# Side-chain replacements in a minibinder against SdhE

The target was the FAD assembly factor SdhE from Chromatiaceae.

Target sequence: MSVACDEDRQLQRLRWQCRRGMLELDLLLAGFLEQGYGDLDEDARRQFERLLGYPDQVIHDWLMQQAVPADAALRDLVARVLAVVVPPSPPD

Starting minibinder sequence: NPEAQRRLMQRIYRFLFRLLKRRLRREAAAGEISEEEARRILKEFRRKHAEYFREHDEDFFDDEDQ

All structures and effects on binding came from prediction, so they were plausible estimates at best and never measurements.

1. The first mutant, L8->F/R11->D/I12->V/L16->F, had a weaker modelled interaction than the starting design, which served as the reference until a mutant improved on it. The replacements added two aromatic rings to the binder's first helix, reversed a charge and shortened an aliphatic side chain. Neither design could be placed reliably on the target, so no particular contact explained the loss.

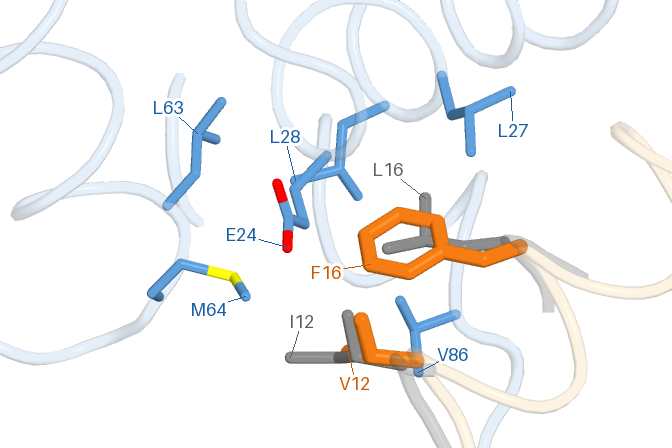
Binder replacements L16->F and I12->V with target E24, L27, L28, M64 and V86, with old side chains in gray, new ones in orange and target residues in blue. Only one of the repeated predictions is pictured each time, with dashes for its possible hydrogen bonds; the discussion ignores those that don't recur across predictions.

2. L8->M alone left the modelled interaction about the same. Methionine kept this first-helix position hydrophobic while trading a branched side chain for a more flexible one. The binder's placement remained uncertain, and the replacement was not kept.

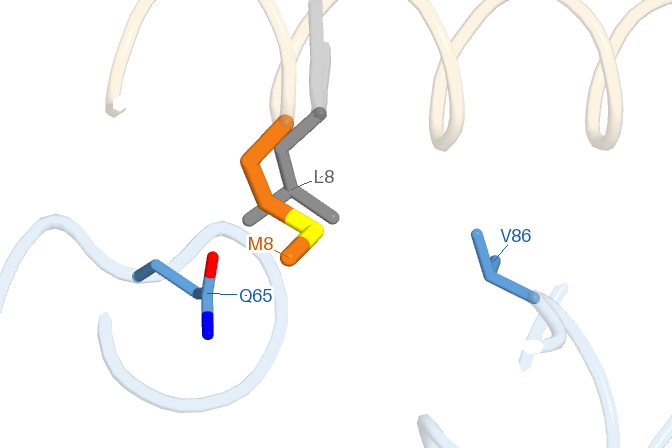
Binder replacement L8->M with target Q65 and V86.

3. With R11->K/F15->M/L16->R/L20->F, the modelled interaction got weaker. Putting a charged arginine in place of leucine was the sharpest chemical change to the first helix, but with four replacements and no dependable pose, the loss could not be assigned to it.

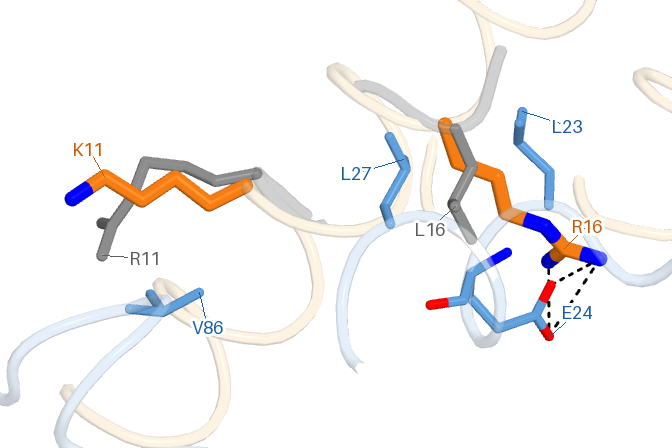
Binder replacements L16->R and R11->K with target L23, E24, L27 and V86, the old binder superimposed on the new pose.

4. The single replacement L16->S weakened the modelled interaction. Serine removed most of a hydrophobic side chain and is also less favorable in a helix. Either effect could have mattered, and there were no trustworthy contacts to distinguish them.

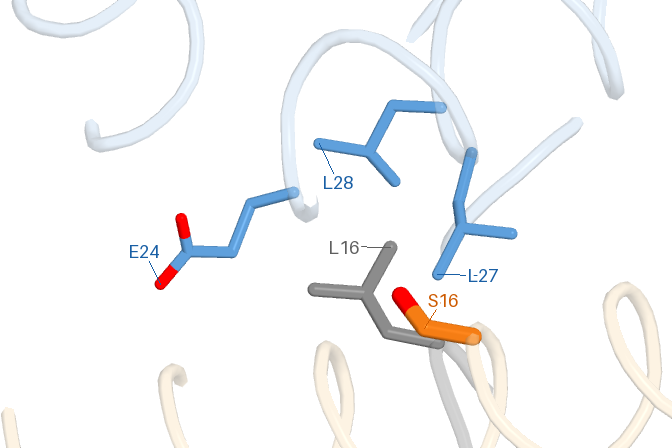
Binder replacement L16->S with target E24, L27 and L28.

5. L16->I made no appreciable difference to the modelled interaction, and the reference kept its leucine. The pose was still unresolved. Set beside the serine result, however, the tolerance of isoleucine suggested that hydrophobic bulk mattered at binder position 16.

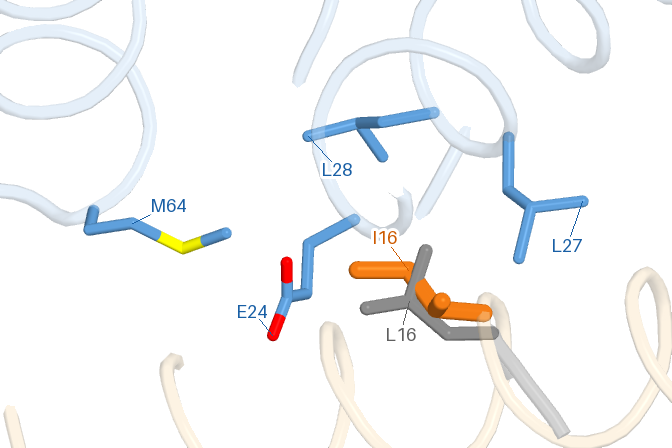
Binder replacement L16->I with target E24, L27, L28 and M64.

6. Combining M9->S/L16->F/L19->A/R26->Y gave a weaker modelled interaction. Along the first helix, two hydrophobic side chains shrank, while a leucine and an arginine became aromatic. Losing aliphatic surface may have hurt, although no reliable complex was available to support that reading.

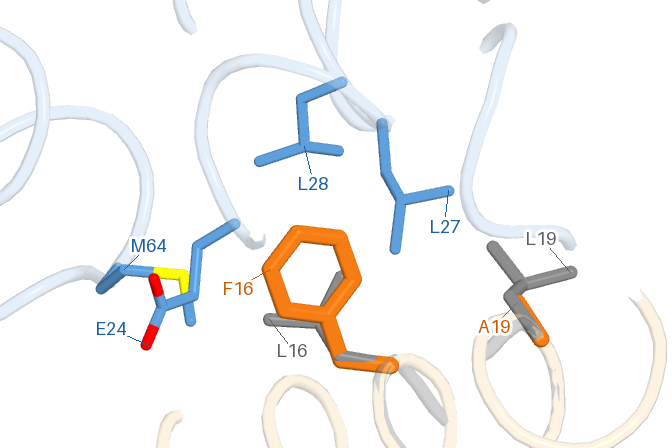
Binder replacements L16->F and L19->A with target E24, L27, L28 and M64, the old binder overlaid on the new pose.

7. After R11->N, the modelled interaction was essentially unchanged. A long, positive side chain on the first helix became short and neutral at no evident cost, in a binder that still lacked a defined position on the target. The reference retained its arginine.

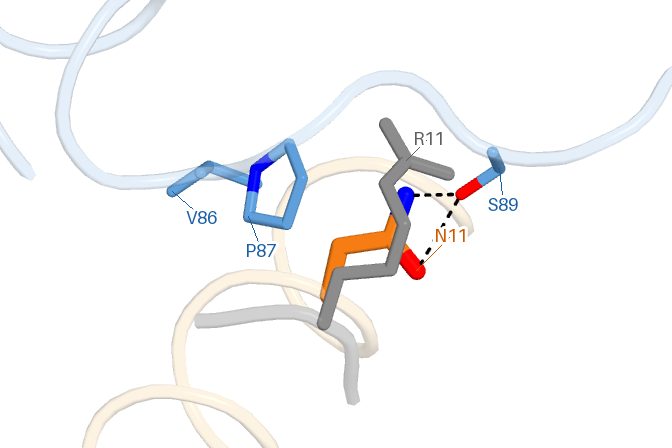
Binder replacement R11->N with target V86, P87 and S89.

8. The mutant L8->M/Y13->K/L16->I/H56->N held the modelled interaction about level and was not adopted. It joined two individually neutral replacements with a lysine in the first helix and an asparagine in a loop. Together they left the docking as uncertain as before.

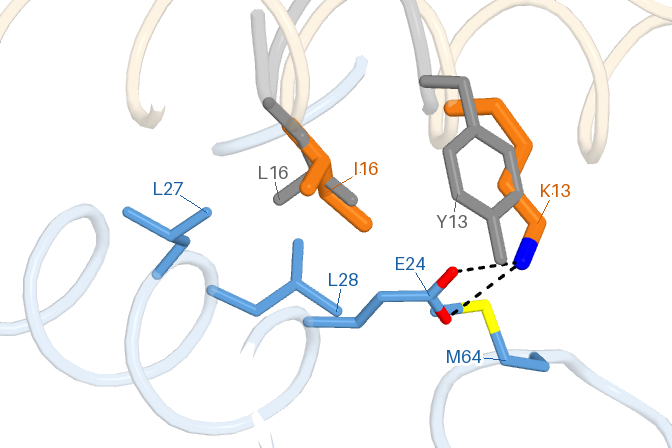
Binder replacements L16->I and Y13->K with target E24, L27, L28 and M64.

9. R11->W/L20->W/R23->M/R26->M made the modelled interaction weaker. The first helix lost three positive charges and gained considerable hydrophobic bulk, yet no convincing pose emerged. Simply making this helix greasier did not appear to help.

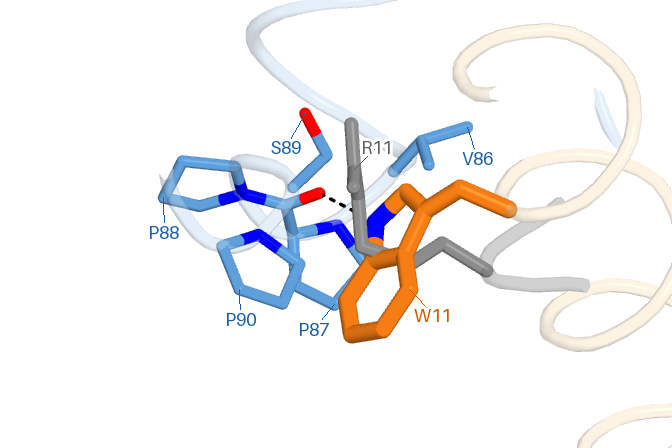
Binder replacement R11->W with target V86, P87, P88, S89 and P90.

10. With I12->M, the modelled interaction stayed much as it was. A flexible hydrophobic side chain seemed as acceptable as a branched one at this first-helix position, though the contacts remained undefined. The starting design was still the reference.

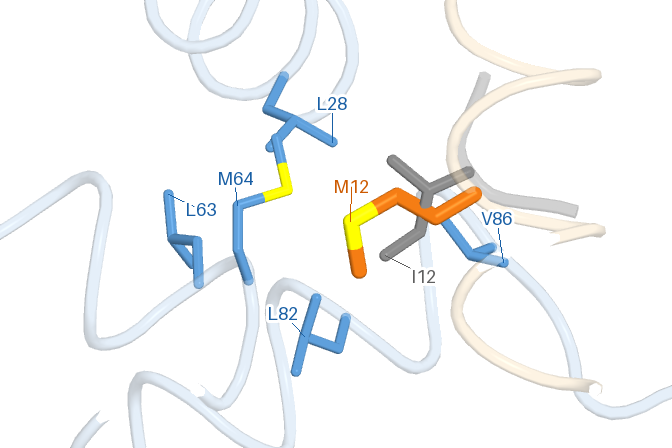
Binder replacement I12->M with target L28, L63, M64, L82 and V86.

11. F15->M strengthened the modelled interaction, and this mutant became the reference. The binder now took up a well-defined position, with M15 on its first helix resting against target V85 and V86, where a helix gave way to a loop. The rigid phenyl ring had probably been hard to accommodate beside those valines, whereas methionine could bend to fit while remaining hydrophobic. The same replacement had been present in mutant 3, where its companions apparently outweighed the benefit.

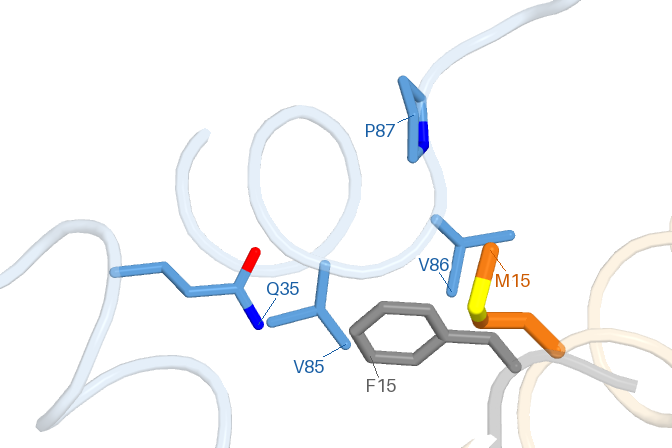
Binder replacement F15->M with target Q35, V85, V86 and P87.

12. Under R11->Q/L16->D/L20->D/R23->F, the modelled interaction became far weaker. In the reference, binder L16 lay against target E24, L27, L28 and M64, and binder L20 against target L23 and L27. Binder R11 hydrogen-bonded to the backbone of target V86 and P87 and leaned on P88, while binder R23 only grazed the target. The mutant no longer docked reliably. Two aspartates facing a largely hydrophobic patch, one beside target E24, were the likeliest cause, although losing the arginine's hydrogen bonds could have contributed.

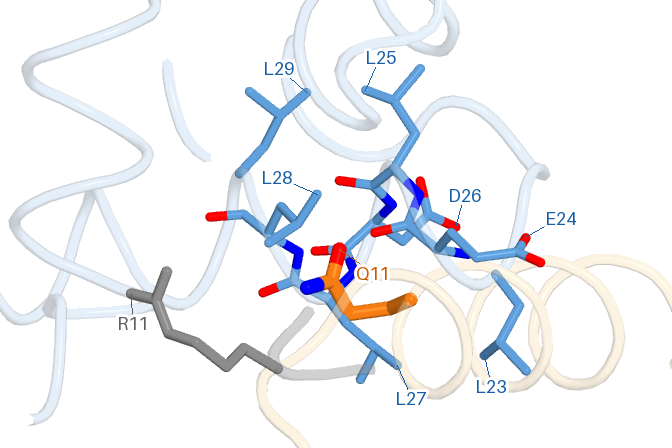
Binder replacement R11->Q, with target residues L23 through L29 drawn and the mutant superimposed on the earlier design's pose.

13. L8->K/R11->V/I12->V/R22->L also weakened the modelled interaction greatly. Beforehand, binder L8 had contacted target Q65, binder I12 had sat against target M64, and binder R22 had just brushed target Q35. Afterwards there was no dependable pose. Valine at binder position 11 could not make arginine's side-chain hydrogen bonds, and the smaller side chain at position 12 may have loosened the packing, but neither effect was isolated.

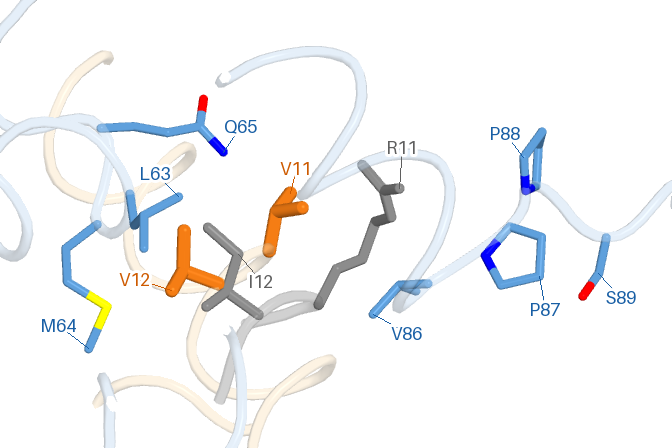
Binder replacements I12->V and R11->V with target M64, Q65, V86, P87 and P88.

14. With L8->M/M15->A/D57->M/D59->P, the modelled interaction got far stronger, and all four replacements passed into the new reference. Binder M8 met target Q65 as leucine had. Binder A15 kept the contact with target V86 but gave up V85, and binder loop positions 57 and 59 had no persistent target contact before or after. Elsewhere, a hydrogen bond from binder H49 to target E24 disappeared. The small, helix-favoring alanine may have let the first helix seat better, but it was not tested alone, and removing two negative charges from the loop could have helped indirectly.

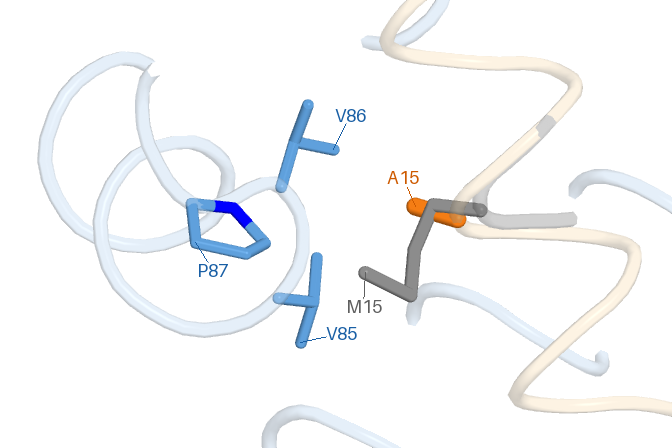
Binder replacement M15->A with target V85, V86 and P87.

15. A15->I/L19->M/R22->I/R26->S produced a much weaker modelled interaction. Binder R22 and R26 had both formed salt bridges with target E34, and their uncharged successors made no lasting contact. Binder L19 had spanned target L27 and L28, whereas methionine reached only L27. Binder I15 still touched target V86, but binder R11 lost its hydrogen bond to that residue's backbone, perhaps because the branched isoleucine shifted the helix. Any of these losses could have mattered, and the return of the bond between binder H49 and target E24 did not make up for them.

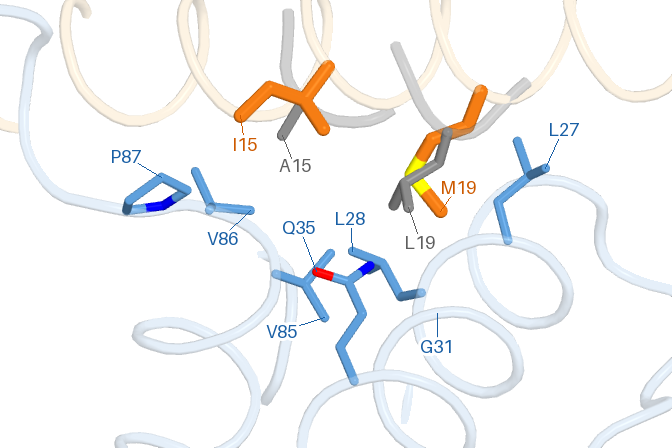
Binder replacements L19->M and A15->I with target L27, L28, G31, V85 and V86.

16. H49->N had little effect on the modelled interaction and was not carried forward. This binder loop histidine had only skimmed target E24 in the reference, and asparagine made no consistent contact. The position therefore seemed peripheral, in keeping with the two preceding mutants.

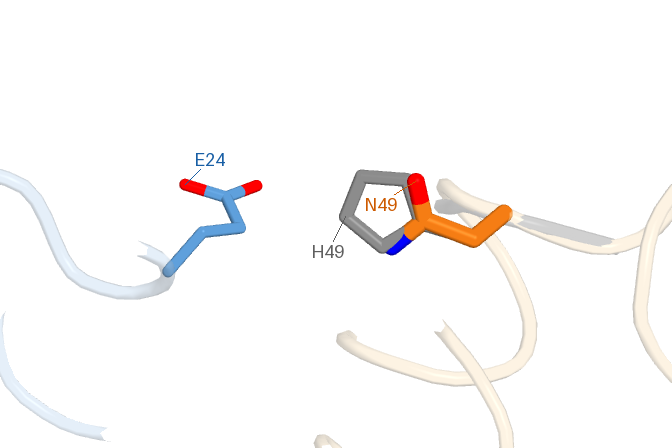
Binder replacement H49->N with target E24.

17. For E51->I, the modelled interaction came out weaker. Neither side chain at this binder loop position engaged the target steadily, so the contacts did not explain the result. Exchanging a charge for a hydrophobic group may have affected the binder's own conformation.

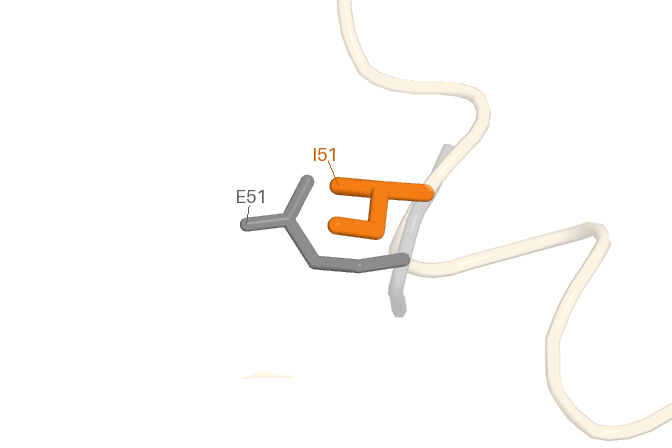
Binder replacement E51->I, with no target residue near enough to be drawn.

18. A15->L weakened the modelled interaction by a wide margin. Alanine had fitted against target V86, but with leucine the binder could no longer be placed with confidence. As a single replacement, this tied the loss to binder position 15 and suggested crowding. Shape probably counted as well as size, since the similarly large but unbranched methionine had supported a defined pose in an earlier reference.

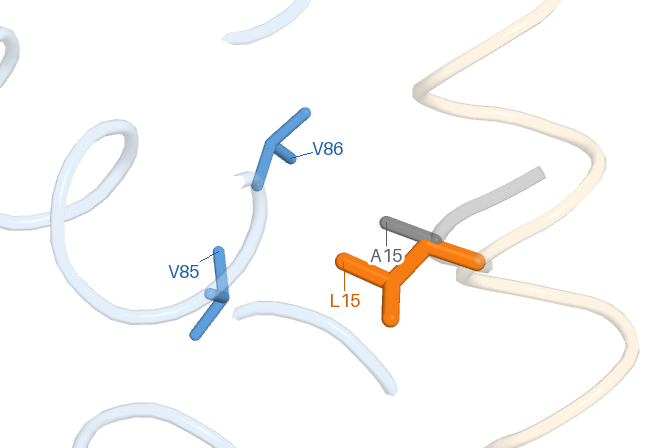
Binder replacement A15->L with target V85 and V86.

The best design overall was mutant 14, which differed from the start by L8->M/F15->A/D57->M/D59->P. Its modelled interaction was far stronger than the starting design's, and its interface was predicted with confidence.

Final sequence: NPEAQRRMMQRIYRALFRLLKRRLRREAAAGEISEEEARRILKEFRRKHAEYFREHMEPFFDDEDQ

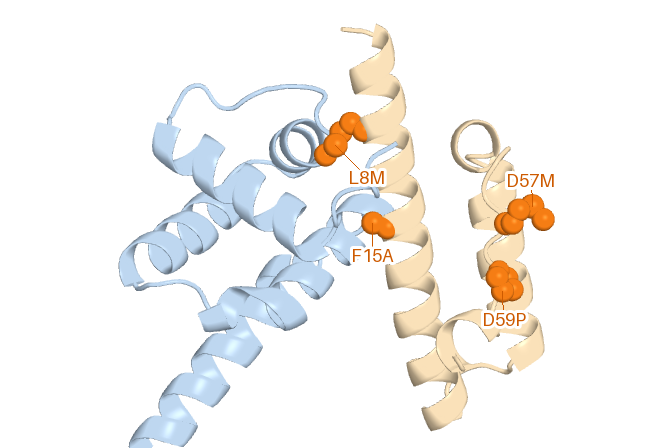
The whole final complex, with the target in pale blue, the binder in pale orange and side chains that differ from the start as orange spheres.

For this target, the predictions favored a binder helix with an aliphatic center. Binder L16, L19 and L20 gathered on target L27, with the first two also covering L28, while binder I12 met target M64, Q65 and V86. Binder Y13 added packing against target M64, and F45, from the binder's second helix, against target L23. The clearest preference lay at binder position 15, opposite target V86, where the best design carried alanine and flexible methionine had improved on phenylalanine.

Polar contacts flanked that center. At one end, binder Q5 hydrogen-bonded to the backbone of target Q65, which binder M8 also contacted, and binder R11 to the backbone of target V86 and P87. At the other, binder R22 and R26 paired with target E34. The predictions thus appeared to favor hydrogen-bond donors toward the target's loops and positive charge toward E34, although none of these residues was changed alone in a well-docked design. They disfavored aromatic or bulky branched side chains at binder position 15, serine at 16 and isoleucine at loop position 51. On the less direct evidence of combined replacements, they also argued against charges at binder positions 16 and 20 and against removing the flanking arginines.